Editing a nanobody against a bacterial DUF4242 protein

A phenylalanine, set in a loop between a glutamate and a proline, was the only aromatic residue in the site considered here. It belonged to a bacterial DUF4242 domain-containing protein, the target of a nanobody of 113 residues. Every structure and every effect on binding described below was predicted by computer, and none was measured.

Target sequence, possibly one domain of the protein: MPRYVVERDLPDAGKLSSSDLQGISQKSCDVLEQLGPKVQWVESYVTDDKVYCVYISPDETLIRKHAELGEFPVTSIKEVKTIIDPTTAE

Starting nanobody: DVQLQASGGGSVQAGGSLRLSCVASQNVSSFSSTGWYRQVPGSQRERVALIIIGLALYAGSVEGRFTISRDNAKNSIYLQMNNLKPEDSAVYYCRAADRNSYWGQGTQVTVSS

Predicted complex (target, then binder):
């Protein structure tokens, strides 16, 4: 099943407290429950002003619906074609 | 290009209430976050309340006393401040942000004991 990286512009995301992020994460989980098991949230990387979210999904449509229902901004959605790490050099 | 006009500040005795308003020159729903910040002289501007991804988030010092809201039809962001304390005295600024950050001019809130 395809993997996607979603870029989100979210000013001062890096200043959100752990309790802020807990609330945001809970909203994401609630929306995923509405969408069903086909879309899975893997993890998100929170930087100063951007959040990069990783999903497993059959297509981009469910990822956009998650964003609509959750009011999550979407700057770009990119399908992961391959994953590399240090073992790829071996 | 985006203009924010803040109003509603003033002087009030401790325990009183004020309602701050911020009118945007464009649709407030187009921003990923909207909020209120405050600053006392000599300190950094601190977040008071924020609407982000449809969630209202509050600083611990104001939770239970302040309520942030948004009226998309009026392109407005509000801060209802109840049970005001002298430590709430500050210049209050509204902010709207997407990829860029836009600030209103401040409105002074003064709470006397």
């Amino acid at each position: 099943m395809p993997r996607y990286v979603v870029e989100r512009d979210l000013p001062d995301a890096g200043k959100l407290s752990s309790s802020d992020l807990q609330g945001i994460s809970q909203k994401s989980c609630d929306v995923l429950e509405q969408l069903g098991p086909k879309v899975q949230w893997v993890e998100s990387y929170v930087t100063d002003d951007k959040v990069y979210c990783v999903y497993i999904s059959p297509d981009e449509t469910l990822i956009r619906k998650h964003a609509e229902l959750g009011e999550f901004p979407v700057t770009s959605i990119k399908e992961v074609k391959t994953i590399i790490d240090p073992t790829t050099a071996e | 290009d985006v203009q924010l006009q803040a109003s509603g500040g003033g002087s009030v005795q401790a325990g009183g209430s004020l309602r701050l308003s911020c009118v945007a020159s464009q649709n407030v729903s187009s921003f990923s976050s909207t909020g209120w910040y405050r600053q006392v002289p000599g300190s950094q501007r601190e977040r008071v309340a924020l609407i982000i991804i449809g969630l209202a988030l509050y600083a611990g010092s104001v939770e239970g006393r302040f309520t942030i809201s948004r009226d998309n039809a009026k392109n407005s962001i509000y801060l209802q401040m109840n049970n005001l304390k002298p430590e709430d005295s500050a210049v209050y600024y509204c902010r709207a942000a997407d990829r860029n950050s836009y600030w209103g001019q401040g409105t002074q809130v003064t709470v006397s004991s």

Residues were numbered sequentially along each chain, without an antibody numbering scheme. At the start, the nanobody's CDR2 covered the hydrophobic part of the site. Its I53 lay against the target's phenylalanine, F72, and against I24, K27 and E71, with a backbone hydrogen bond to K27. Binder I52 met target L10, L55 met I24 and K27, and L57 met D20. In CDR3, A97 rested on target P11. Binder R47, R95 and R99 formed salt bridges with target D20, D12 and D9, respectively. Each step edited the parent, meaning the best design so far, and was compared with it.

Step 1, L50Y in CDR2, was predicted to weaken binding. The leucine had only grazed target L16, whereas the tyrosine pressed against it and hydrogen-bonded to D20. Binder S32 also gained a hydrogen bond to the backbone of target D9, but R47 lost its salt bridge with D20. The tyrosine may have displaced a more valuable partner of that aspartate.

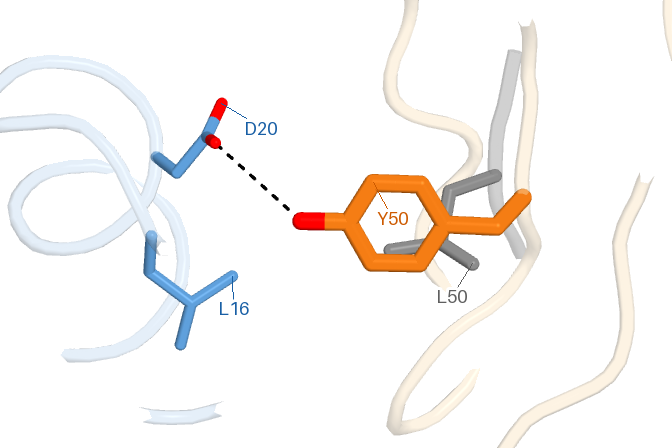
L50Y near target L16 and D20, with the old side chain in gray, the new one in orange and target residues in blue. Each close-up shows one of several predicted models, with close polar atoms joined by dashes; a bond that most other predictions lack is treated as absent in the text.

Step 2, S32T/L55Y/L57A/D98G, made the nanobody far less likely to bind, by the model. The variant could not be placed reliably on the target. In the parent, L55 and L57 had covered the helix bearing D20, I24 and K27, while S32 and D98 made only light contact. Enlarging one leucine and shortening the other may have spoiled that fit, though no single edit could be blamed.

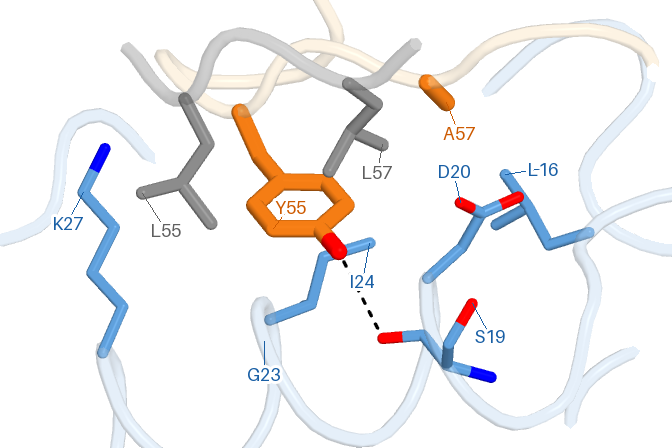
L55Y and L57A beside target D20, G23, I24 and K27.

Step 3 made D98G alone, and it was predicted to be harmless. The CDR3 aspartate had brushed target P11, the glycine brushed D9 and P11, and binder S32 again bonded to the D9 backbone. The side chain seemed dispensable, which pointed to the other edits in step 2. With no gain, the parent stayed.

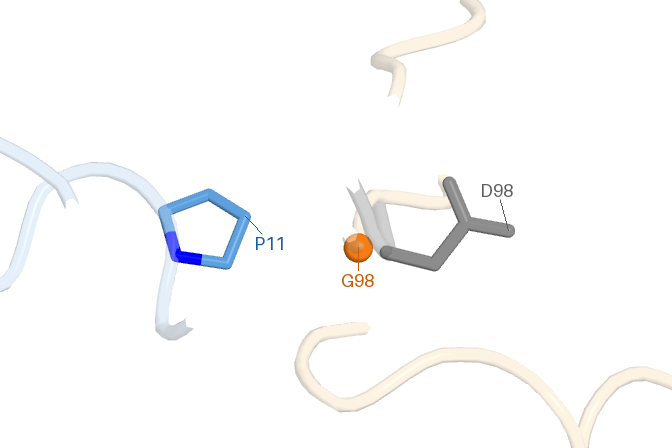
D98G beside target P11.

With R95L in step 4, computed binding went down. The CDR3 arginine had formed a salt bridge with target D12, which leucine cannot do, and the variant's position on the target became uncertain. That charge pair probably helped to anchor the loop.

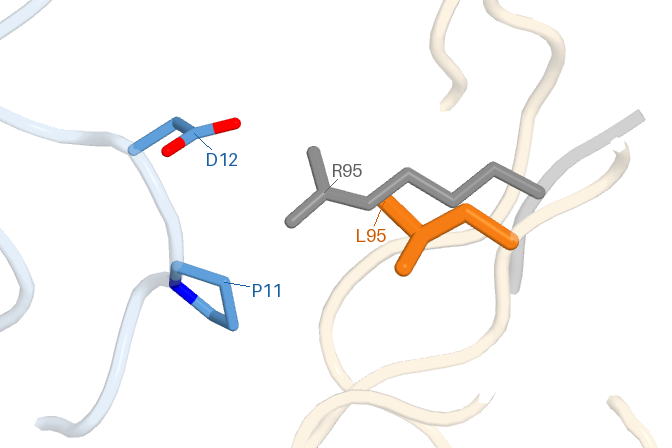
R95L near target P11 and D12.

Step 5, L57F, left predicted affinity about the same. The ring kept the leucine's contact with target D20 and extended to I24. Binder I52 gained contact with L16 and I24, and S32 bonded to the D9 backbone, but L55 lost its hold on I24. Gains and losses may have cancelled, and the edit was not kept.

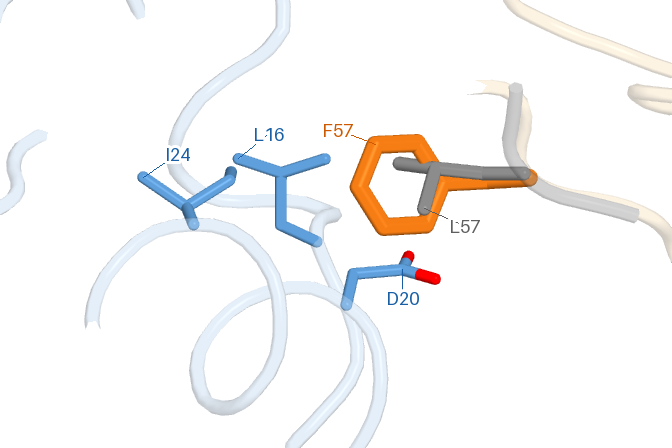
L57F with target L16, D20 and I24.

Step 6, G54R, was predicted to be very harmful. The glycine sat between I53 and L55 in CDR2, just within reach of target K27 and E71. An arginine might in principle pair with the glutamate, but the model found no dependable arrangement for the complex.

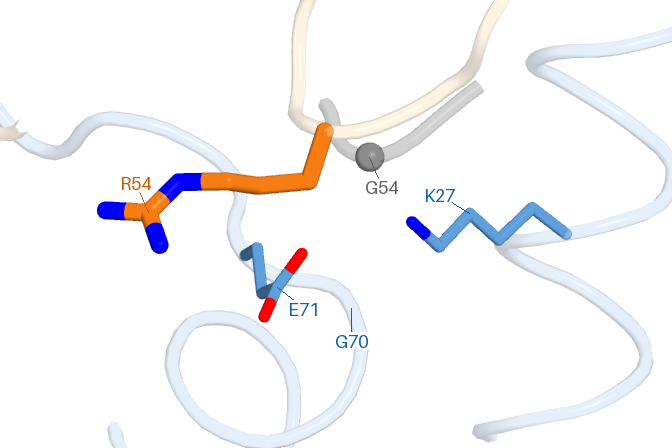
G54R near target K27, G70 and E71.

In step 7, G54Q also lowered computed binding sharply, again without a trustworthy placement. Glutamine is neutral, so positive charge could not explain both results. More likely, the position had little room beside target K27 and E71, or the loop needed a backbone shape that glycine adopts easily.

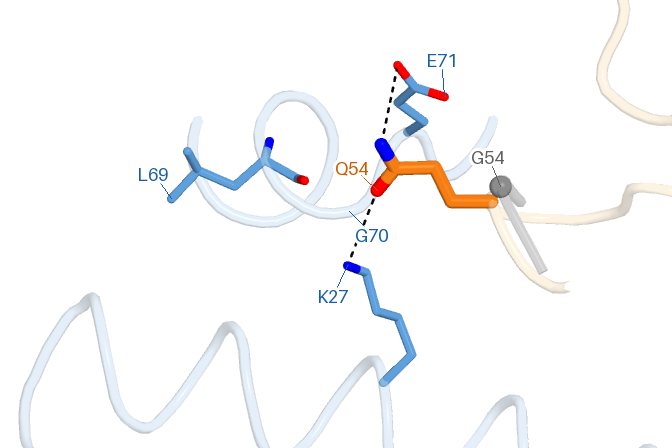
G54Q near target K27, G70 and E71.

Step 8, R99K in CDR3, made no appreciable difference to predicted binding. Lysine still lay against target D9 but lacked the arginine's salt bridge. This charge pair therefore appeared less important than the one at binder position 95. The parent was retained.

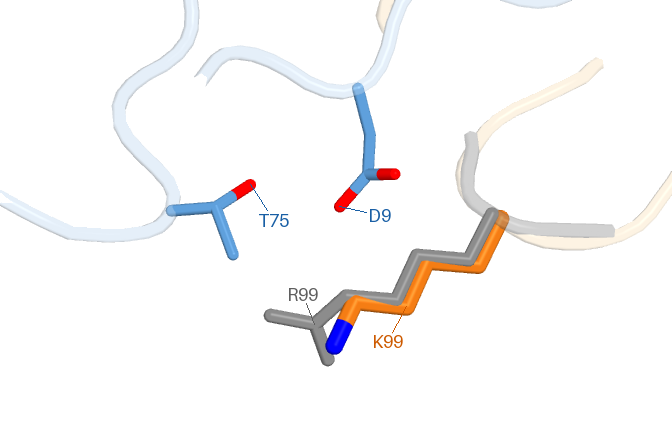
R99K beside target D9 and T75.

Step 9, T34L/I52L/I53F/A97D, increased predicted affinity, and the variant became the parent. L52 kept target L10 and added L16. F53 retained I24, F72 and the backbone hydrogen bond to K27, exchanging close packing with K27 and E71 for L10 and P73. D97 rested on P11 as alanine had, and position 34 in CDR1 had no steady contact before or after. Framework R70 gained a salt bridge with target E71. Fuller coverage of the hydrophobic patch was a plausible cause, but the edits could not be credited separately.

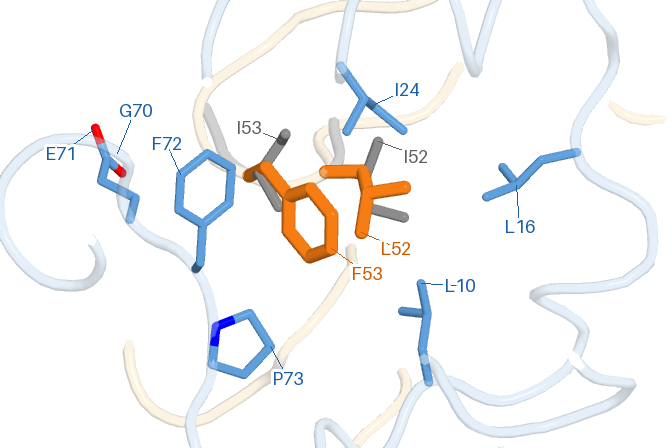
I53F and I52L among target L10, L16, I24, F72 and P73.

Step 10 repeated L57F, which this time was predicted to strengthen binding and was carried forward. Where leucine had met only target D20, the ring lay along D20, G23 and I24, and binder L52 also reached I24. A helical glycine leaves a flat surface that can suit an aromatic ring. Unlike in step 5, L55 lost no contact, suggesting that the edit's value depended on its neighbours.

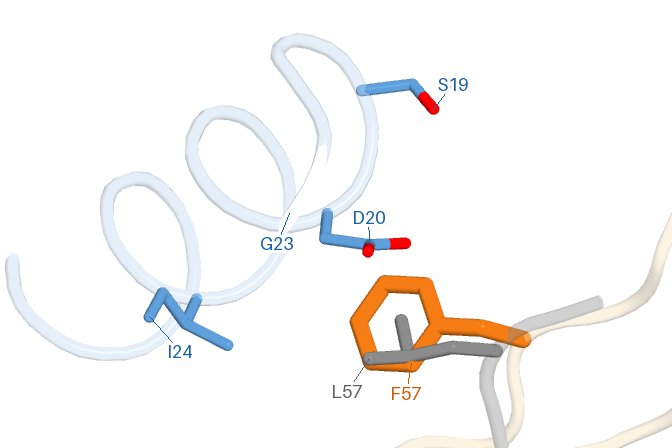
L57F along target S19, D20, G23 and I24.

In step 11, S32N in CDR1 raised computed binding, giving a new parent. The serine had by now come to rest against target P73. Asparagine kept that contact and added a hydrogen bond to the backbone of D9. Serine had made such a bond in some earlier variants, and the longer amide may have reached it more readily.

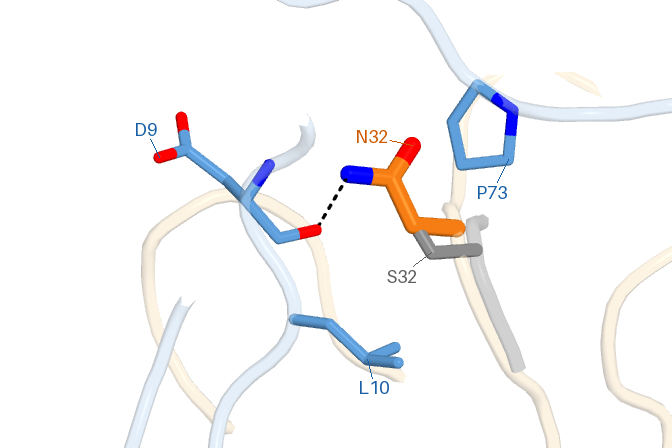
S32N near target D9, L10 and P73.

Step 12, F53W/R99G/N100R/S101T, decreased predicted affinity. Tryptophan kept the phenylalanine's contacts and added target R8, L10 and V51, while binder L55 gained G23. G99 gave up the packing and salt bridge with D9, and positions 100 and 101 remained at the fringe of P11. The larger ring may have crowded the site, or the CDR3 changes may have outweighed it. Either way, broader contact did not ensure a better prediction.

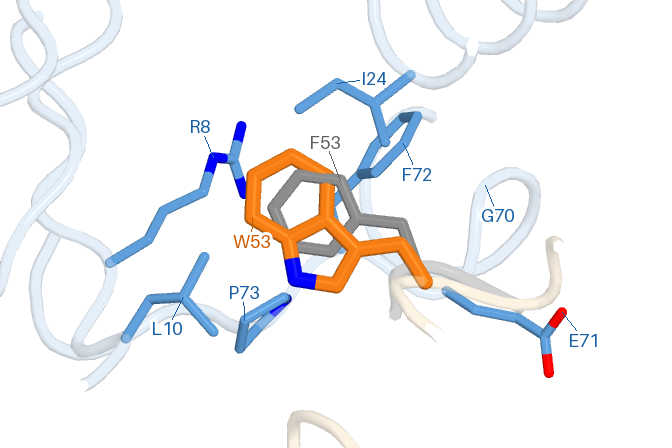
F53W among target R8, L10, I24, F72 and P73.

Step 13, D97W, was predicted to weaken binding greatly. Like the aspartate, the tryptophan lay against target P11, and it even added a hydrogen bond to that residue's backbone. The contacts did not explain the loss. Since this was a lone edit, the position may have been intolerant of bulk or reliant on the aspartate's charge.

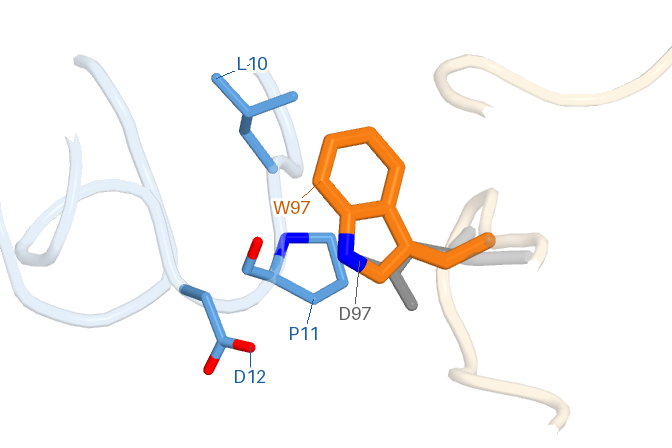
D97W beside target L10, P11 and D12.

After L52V/F57N/D97W/D98M in step 14, the model judged the nanobody much less likely to bind. No reliable complex emerged. Valine shortened the side chain that had spanned target L10, L16 and I24, and asparagine replaced the ring over D20 and I24. D98 had been peripheral. D97W had already been predicted to be harmful alone, so the cost of the other edits remained unknown.

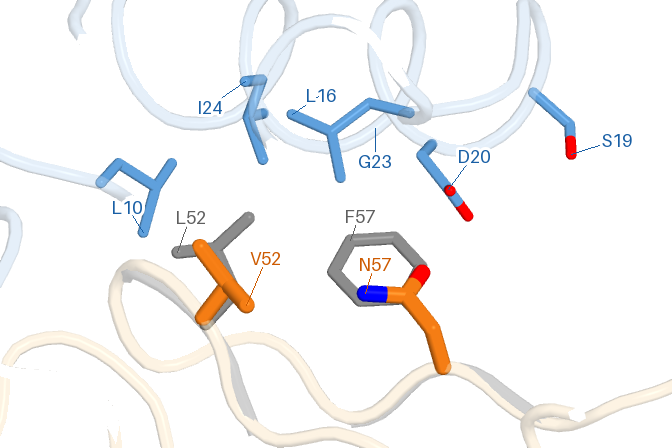
F57N and L52V, overlaid on the parent's pose, with target L10, L16, D20 and I24.

Step 15, N32R/S33A/F53G/L55D, sent computed binding far down. The variant had no settled position on the target. It lacked the ring that had met target I24, F72 and P73, carried a charge where leucine had covered I24, and replaced the asparagine bonded to D9. S33 had only skimmed L10. Loss of hydrophobic packing was a likely contributor, though it was not isolated.

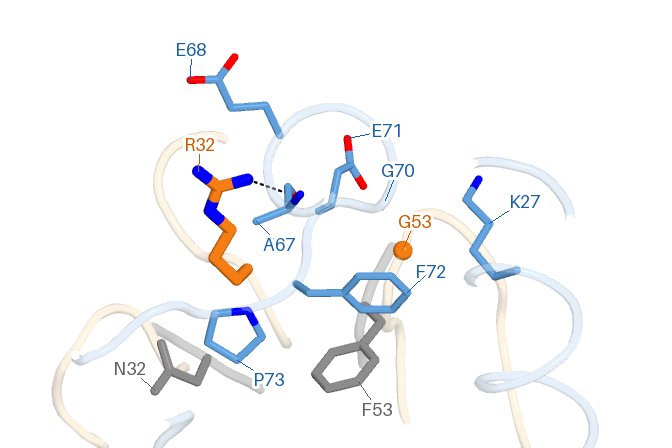
F53G and N32R with target K27, E71, F72 and P73.

Step 16, N32Y/L34M/F57L/D97A, produced a large decrease in predicted affinity. Y32 kept target P73 but lost the hydrogen bond to D9. L57 kept D20 without I24, A97 made only faint contact with P11, and M34, like L34, had no steady partner. Binder L52 also lost target L10, while G54 gained a backbone hydrogen bond to E71. The result was consistent with undoing the gains of steps 10 and 11.

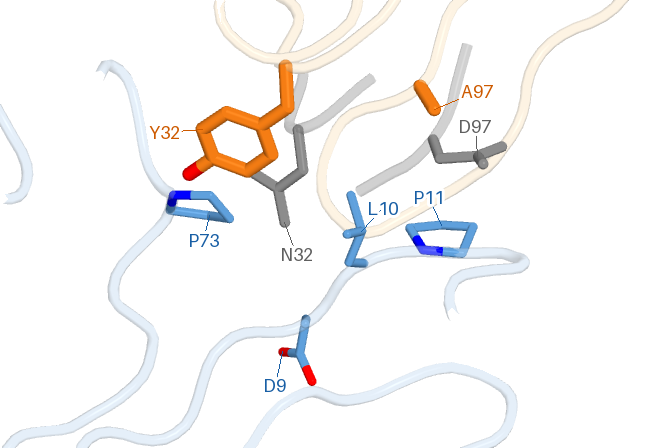
N32Y and D97A near target D9, L10, P11 and P73.

Step 17, F53L/F57Y/D97N/R99K, was predicted to be strongly harmful. Each edit looked conservative, yet together they left the binding arrangement unresolved. They removed the ring beside target F72, added a hydroxyl to the ring over D20 and I24, and neutralized the residue on P11. R99K, facing D9, had been harmless in the model on an earlier parent, making the others likelier causes.

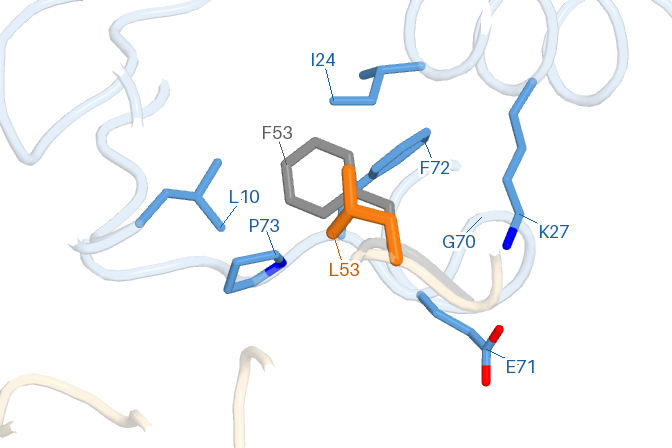
F53L among target L10, I24, F72 and P73.

With F53K alone in step 18, computed binding fell steeply. The model could no longer dock the nanobody with any certainty. Phenylalanine had fitted against target I24, F72 and P73, and a flexible, charged side chain presumably suited those nonpolar surfaces poorly.

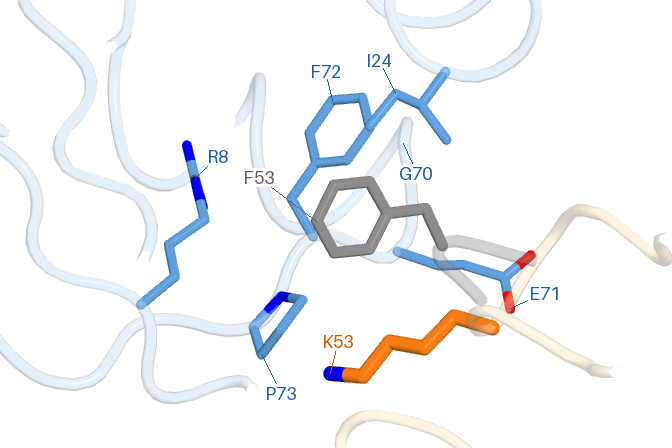
F53K, overlaid on the parent's pose, with target R8, I24, F72 and P73.

Step 19, G54S, greatly decreased predicted affinity. Serine formed a hydrogen bond with target E71, which glycine had only approached, so the contacts alone did not account for the result. Together with arginine and glutamine, it suggested that even a small side chain disturbed the shape or close fit of CDR2.

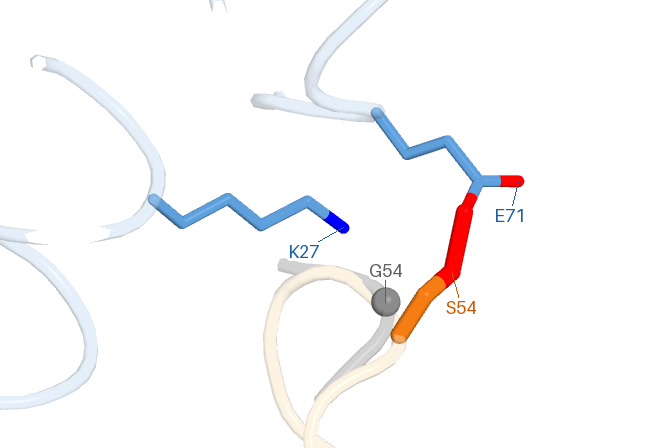
G54S beside target K27 and E71.

The best design was therefore that of step 11, carrying S32N/T34L/I52L/I53F/L57F/A97D. By the model, it was far more likely to bind than the starting nanobody, and its interface was predicted with confidence.

Final nanobody: DVQLQASGGGSVQAGGSLRLSCVASQNVSSFNSLGWYRQVPGSQRERVALILFGLAFYAGSVEGRFTISRDNAKNSIYLQMNNLKPEDSAVYYCRADDRNSYWGQGTQVTVSS

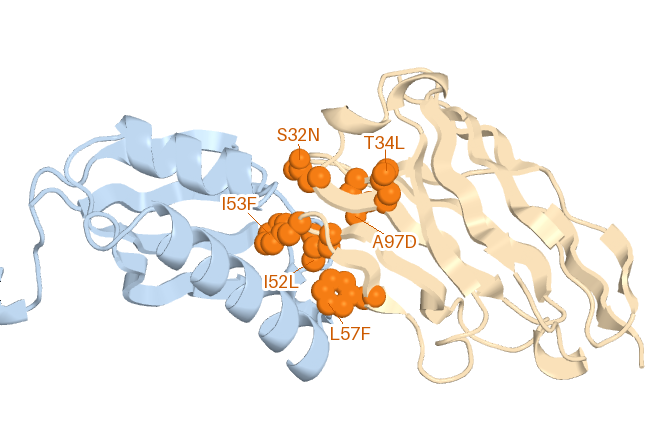
The whole final complex, with the target in pale blue, the binder in pale orange and side chains that differ from the start as orange spheres.

The predictions favored a hydrophobic CDR2 fitted closely to this target. The best arrangement had leucine at binder position 52 against target L10, L16 and I24, phenylalanine at 53 against I24, F72 and P73, leucine at 55 against I24 and K27, and phenylalanine at 57 over D20 and I24. Position 53 also supplied a backbone hydrogen bond to K27, and only glycine was tolerated among the residues tried at 54.

Around that core, the model favored asparagine at binder position 32 for the target's D9 backbone and arginine at 95 for D12. Binder R47 and R70 paired with target D20 and E71, and D97 rested on P11, while D98 and the R99 salt bridge seemed less essential. The changes to avoid, on these predictions, were a side chain at 54, a charge at 53, a bulky ring at 97, a tyrosine at 50 competing for D20, and the loss of R95. New hydrogen bonds alone were a poor guide, since several came with weaker computed binding.